The target is a DUF4031 domain-containing protein, named for a domain of unknown function. The site bound here combines a stretch rich in proline and other nonpolar residues near the start of its chain with a helix face and a loop leading into another helix.

The target sequence: MTVYIDPPAWPGHGRMWSHLVSDASFDELHAFAARLGVPRRAFERDHYDIPEHRYADAVRAGAVEVGSREVVRLLRAAGLRRRKGRAQRRSS

The binder is a nanobody (VHH), and the variants ranked here descend from this sequence: QLQLVESGGGLVQAGGSMRLSCAASGTDSGYRVGWHRQAPGKQRELVAKIWRGEIYLDDSVKGRFTISRDNTKNTVYLQMNSLKVEDTAVYYCAAFDTKYTYQYYWGQGTQVTVSS

Modelled complex:
């Protein structure tokens, strides 16, 4: 299980943002974010939005730095494993 | 202290080409470099970025824009081809230091105007 982050590149609210994702599960992602002190409201469907000034904290806590294309691949791979659970929970 | 120097903006006719340059001074480090743009009345948006050889291009510019890096000059280029009026914006070079400061650095911006 590994948590990944891309360098901040996405503008919003006067600052730049990163995406924090897991290759395994949302539960692991939530636990990682909690250890960072990142509030649950920063969770957006499949990732946490991390402001630029917290990027270093995430890396120090063990997040692996990747590019944004790799974030997309990781989310797709995780989504394939999570897709059955999500479909059962939601789309009906 | 990192400083970014942009060059290459100006006026160009639709269908034309232009190359923007972003030279970084101050330190040799693993900067993630990107180009953003802000059109009149719109929010600033990411156009392209390059880091550790990985390239991102916004869907609106794929096939028309190319981003590249010359590490010997510590310079990142945005090659803009097949320009459209909707590409008119102020273009900003930005860098994020992933190694030492973990801070964002912005250029002053350069105007690109595409006329029909």

Residues are numbered sequentially along each chain, without an antibody numbering scheme. All the structures and outcomes are computed predictions, and none has been tested in the lab.

In the starting design, the binder's CDR3 sets F96 against target P8 and Y55, T98 against P7, and Y102 against the helix residues Y55 and A56. Binder Y104 touches target P8 and M16 and hydrogen-bonds to the P8 backbone. R32 in CDR1 lies on target P7 and A9, while CDR2 runs along target E65 to R69 and reaches W10. The framework joins in, with L46 on target A9 and W10, and W106 on M16.

The first trial makes two CDR2 swaps, I55F/Y56E, and the pair is a predicted improvement. Binder I55 only grazes target R69, whereas F55 forms a backbone hydrogen bond with it. Binder Y56 rests on target W10, while E56 sits loosely near W10, S68 and R69, and binder K49 picks up a contact with W10. An acid near an arginine is plausible chemistry, but neither swap can be credited alone. This variant becomes the current lead.

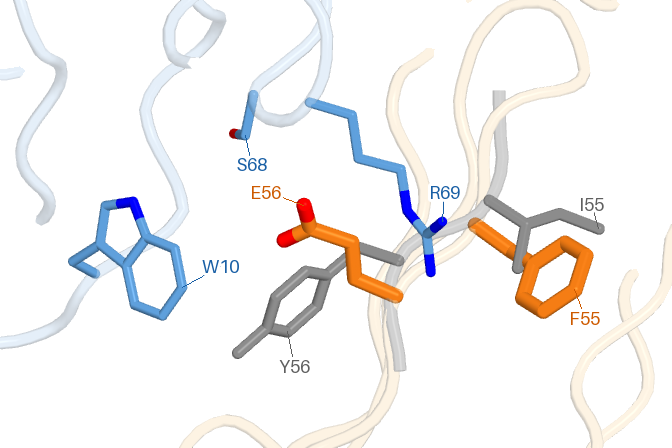
I55F/Y56E near target W10, S68 and R69, with old side chains in gray, new ones in orange and target residues in blue. The close-ups each come from a single predicted structure, whose polar contacts are dashed; the discussion ignores those that don't recur across predictions.

With F96R, the binder is predicted to hold the target far less avidly. The phenylalanine in CDR3 nestles against target P8 and Y55, two rings that suit a flat, nonpolar partner. The arginine variant cannot be placed reliably, so its contacts are unknown, but putting a charge in this greasy spot is probably costly.

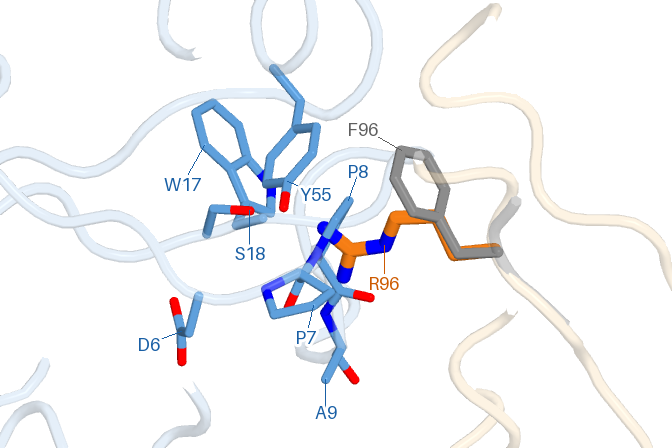
F96R laid onto the earlier design's pose, among target residues including P7, P8, A9 and Y55.

All told, the F55T variant is modelled to bind much like the current lead, which keeps F55. Threonine makes the same backbone hydrogen bond to target R69. A main-chain bond needs no particular side chain, which may be why the ring is dispensable.

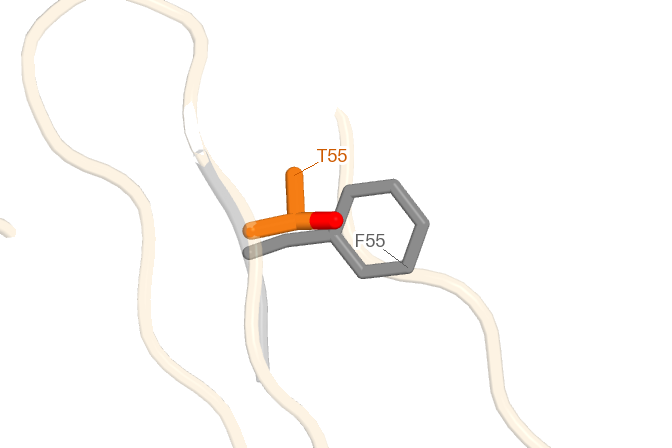
F55T on the binder, with no target residue close enough to be drawn.

Y102L seems to diminish predicted affinity sharply. The CDR3 tyrosine lies against target Y55 and A56, and with leucine there is no trustworthy pose. Leucine is nonpolar but branched and shorter, so greasiness alone appears insufficient on this helix face.

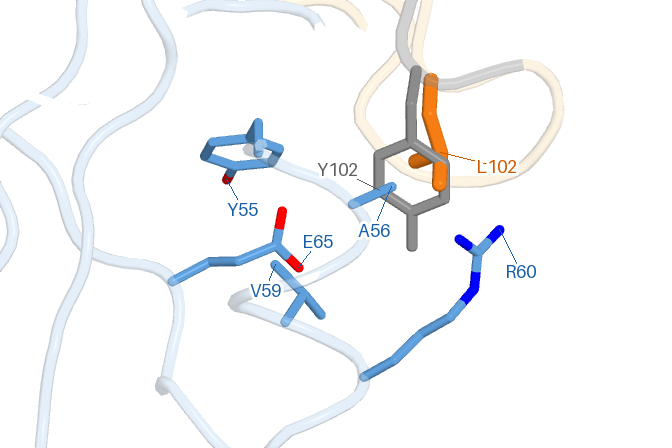
Y102L overlaid on the earlier pose, near target Y55, A56, V59 and R60.

Y102G is likely a setback. Glycine removes the side chain that covers target Y55 and A56 and makes the loop more flexible, and the binder's placement again becomes uncertain. The predicted loss is smaller than with leucine, a difference the contacts do not explain.

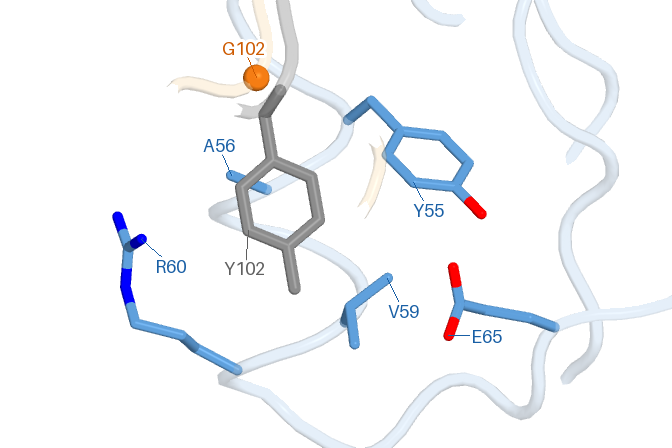
Y102G beside target Y55, A56, V59 and R60.

With Y102T, the binder is expected to bind much less avidly. Threonine keeps a hydroxyl but has neither the reach nor the flat face that tyrosine offers target Y55 and A56. No dependable pose emerges, though the result suggests that a hydroxyl cannot stand in for the ring.

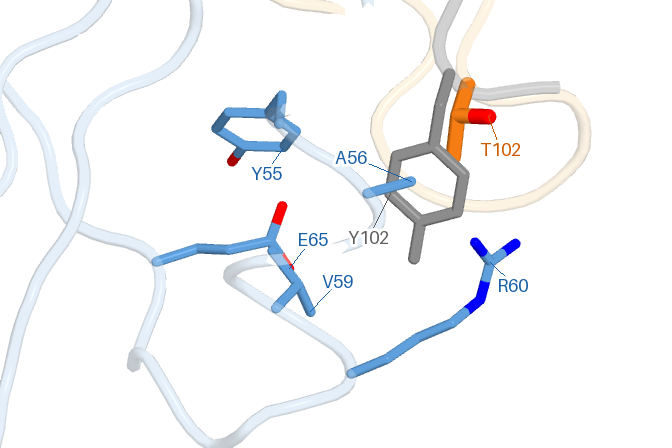
Y102T placed on the earlier pose, with target Y55, A56, V59 and R60.

The double variant Y102W/Y104A binds far more weakly in the predictions. It enlarges the ring facing target Y55 and A56 while deleting the one on target P8 and M16, and the complex has no settled arrangement. Crowding at binder position 102, lost packing at 104, or both could be responsible.

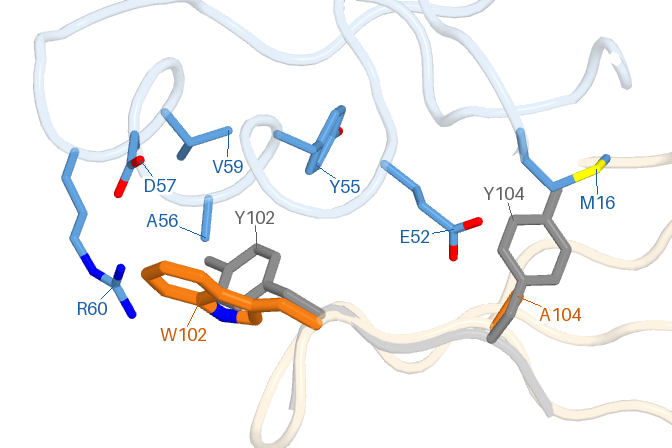
Y102W/Y104A superimposed on the earlier pose, near target M16, E52, Y55 and A56.

D28I seems to enhance modelled affinity. Neither aspartate nor isoleucine makes a lasting contact with the target from this CDR1 position, so the interface offers no direct explanation. An effect on the loop's shape or charge is possible. The swap joins I55F/Y56E in the current lead.

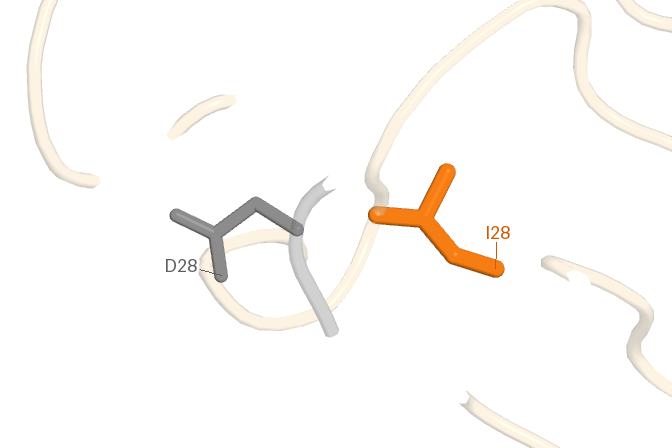
D28I with the old binder laid onto the new pose and no target residue near enough to draw.

K49W is likely a major setback. The CDR2 lysine leans on target A9 and hydrogen-bonds to S68. Tryptophan instead lies against target G67 and S68 without that bond, while binder E56 gains packing and a salt bridge with target R69. Those gains apparently cannot replace a slim, flexible side chain with a hydrogen-bond donor at its tip.

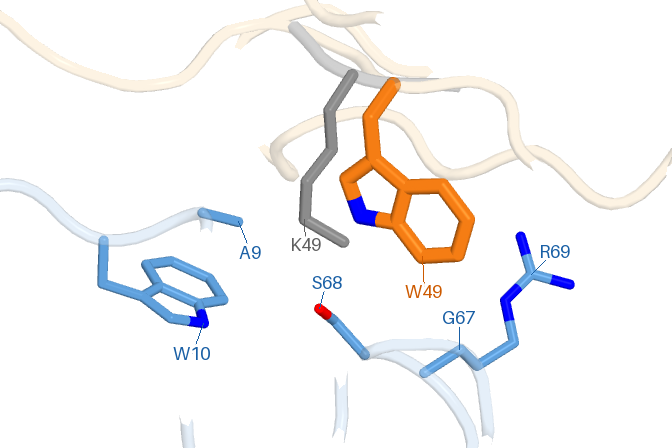
K49W among target A9, W10, G67, S68 and R69.

With R32L, the binder is predicted to bind far more avidly. Both side chains contact target P7 and A9 from CDR1, so the partners are unchanged. The likely difference is chemical: proline and alanine side chains offer nothing to balance arginine's charge, while leucine can cover them without the cost of pulling a charged group away from water. R32L is carried into the current lead.

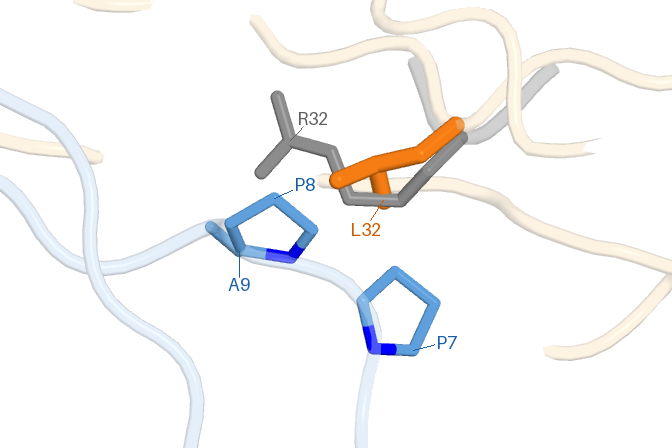
R32L next to target P7, P8 and A9.

On balance, the Y104R variant is computed to bind about as well as the current lead. Arginine retains the hydrogen bond to the target's P8 backbone and the contact with M16. It trades packing on P8 for packing and a salt bridge with target E52, and binder E54 gains a contact with target G67. The exchange looks roughly even, and Y104 stays.

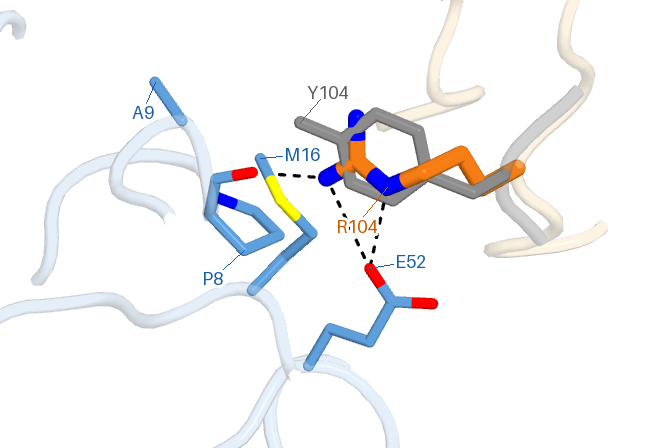
Y104R with target P8, A9, M16 and E52.

F55S seems to leave predicted affinity intact. Serine, like threonine before it, preserves the backbone hydrogen bond to target R69, further suggesting that side-chain size matters little here. The current lead is unchanged.

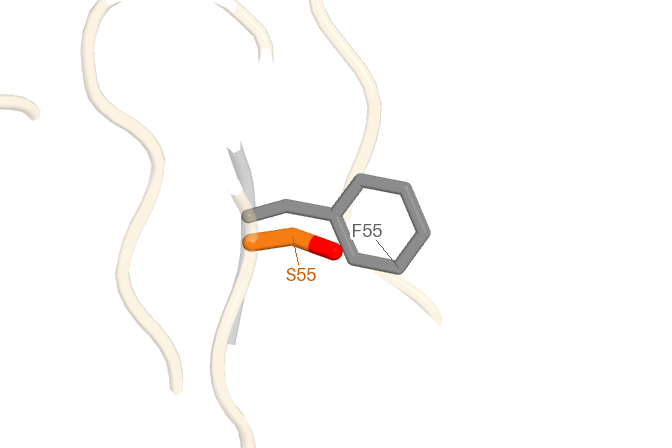
F55S on the binder, with no target residue within drawing range.

Y102H is likely a wash. Histidine rests on target Y55 and A56 just as tyrosine does. Set beside leucine, glycine and threonine, this suggests that the helix favors a flat aromatic ring, although those swaps were made in an earlier lead. The current lead retains tyrosine.

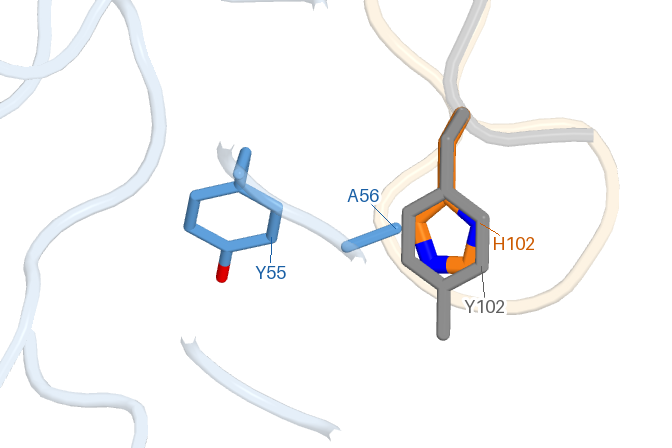
Y102H against target Y55 and A56.

With R52H, the binder is expected to bind much as before. The CDR2 arginine forms a salt bridge with target E65, while histidine has no consistent target contact. The bridge may be worth little because water competes well for both charges, as often happens at protein surfaces. R52 remains in place.

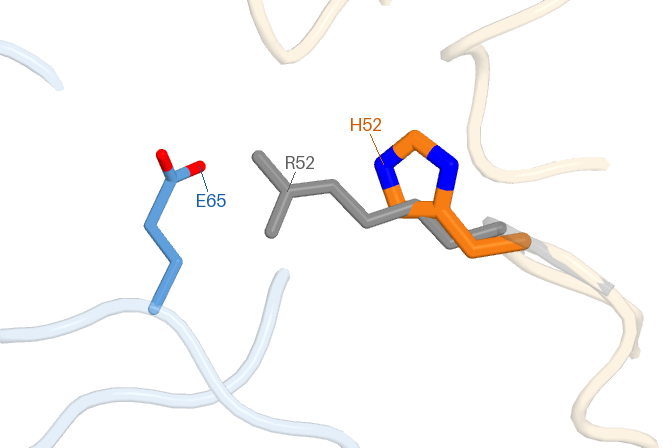
R52H and target E65.

The L32F/F96W variant is predicted to bind much more weakly. Binder F32 still touches target P7 and A9, and W96 adds target E52 to the existing contacts with P8 and Y55. Elsewhere, however, binder K49 loses target A9, binder T98 loses target P7, and binder R52 exchanges its salt bridge with target E65 for a hydrogen bond to that residue's backbone. Two larger side chains around the same short stretch may push their neighbors out of position, though the blame cannot be divided between them.

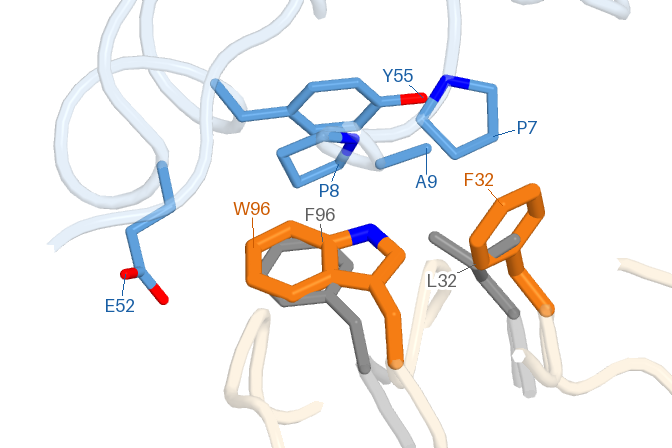
L32F/F96W around target P7, P8, A9, E52 and Y55.

E56Y, which restores the starting residue, seems to leave computed affinity about where it is. In the current lead, binder E56 has a salt bridge with target R69, whereas tyrosine settles on target W10 and S68. Binder E54 gains contacts with target G67 and S68, and binder Y104 with target E52. Meanwhile, binder K49 lets go of target W10, and binder F55 loses its backbone bond to R69. The two arrangements appear comparable, and E56 is kept.

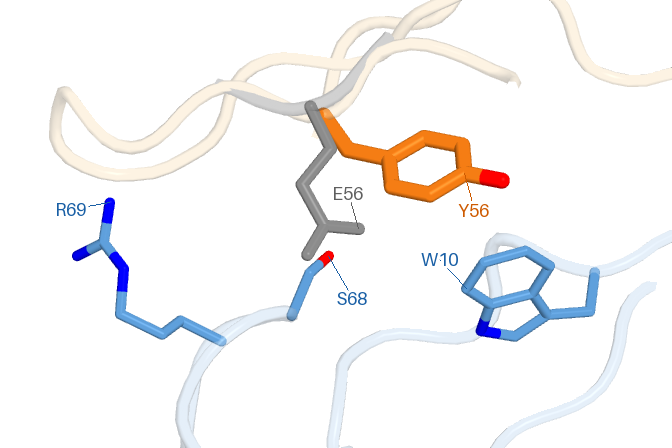
E56Y near target W10, S68 and R69.

Y102H/Y104W is likely a large step backward. Histidine keeps its place on target Y55 and A56. Tryptophan preserves the contacts with target P8 and M16, including the backbone hydrogen bond, and adds A9, but binder R52 loses its salt bridge with target E65. Since Y102H alone is neutral, suspicion falls on Y104W or the combination. The contacts give no clear cause, as R52H loses the same bridge without harm.

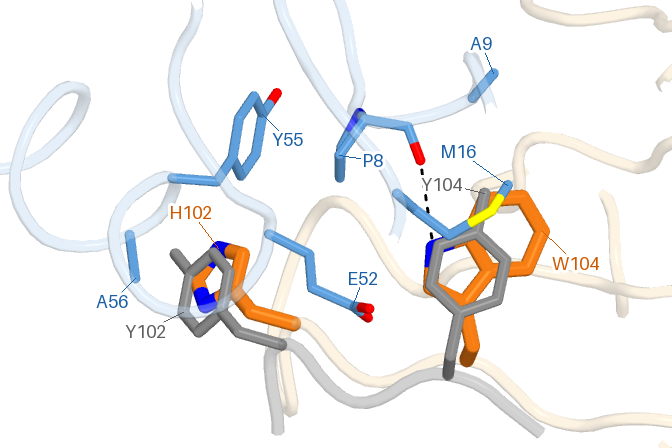
Y102H/Y104W with target P8, A9, M16, E52, Y55 and A56.

With T98Q/Y104W, the modelled binder holds the target far less avidly. Glutamine gives up threonine's packing on target P7 for a hydrogen bond to E65, while tryptophan reproduces tyrosine's contacts with target P8 and M16. Both variants containing Y104W fare badly, hinting that its bulk fits poorly. It is never tried alone, however, and the lost P7 contact could matter too.

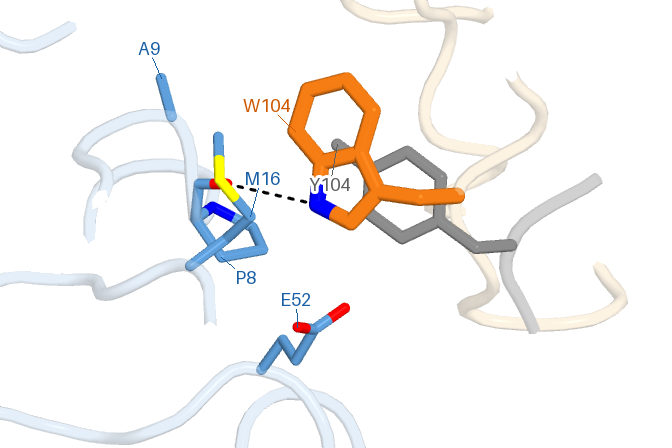
The Y104W swap beside target P8, A9, M16 and E52.

All told, the F55D variant shows about the same predicted binding as the current lead. Aspartate maintains the backbone hydrogen bond with target R69 but forms no salt bridge to it, so the added charge seems to bring nothing. The swap is not kept.

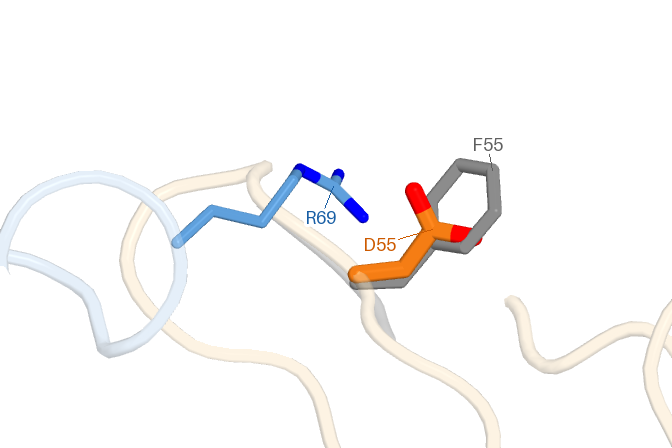
F55D next to target R69.

The best design overall carries D28I/R32L/I55F/Y56E. It ranks far above the start, and its interface is predicted with confidence.

Its sequence: QLQLVESGGGLVQAGGSMRLSCAASGTISGYLVGWHRQAPGKQRELVAKIWRGEFELDDSVKGRFTISRDNTKNTVYLQMNSLKVEDTAVYYCAAFDTKYTYQYYWGQGTQVTVSS

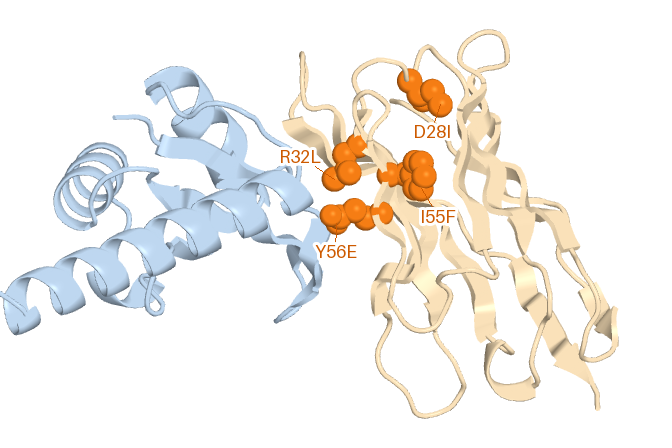
The whole final complex, with the target in pale blue, the binder in pale orange and the side chains from D28I/R32L/I55F/Y56E as orange spheres.

The predictions favor a binder that covers the target's P7, P8 and A9 with snug, nonpolar side chains. Leucine at binder position 32 is the clearest gain, and phenylalanine is the best residue tried at 96. Arginine is disfavored at either position, as is enlarging both together. Against target Y55 and A56, binder position 102 does best with a modest aromatic ring, tyrosine or histidine, and poorly with leucine, threonine or glycine. Binder position 104 accepts tyrosine or arginine, each reaching target M16 and the P8 backbone. Alanine and tryptophan there are suspect, though seen only in paired swaps.

In CDR2, the predictions favor a slender lysine over tryptophan at 49, where it can hydrogen-bond to target S68. Binder positions 52, 55 and 56 are more forgiving: the salt bridges to target E65 and R69 can be lost or traded, and position 55 appears to work through its backbone. Isoleucine is preferred to aspartate at binder position 28 for reasons the contacts leave open. Above all, the predictions favor matching size and chemistry around the target's two prolines and the adjoining helix, and avoiding extra bulk there even when it adds a contact.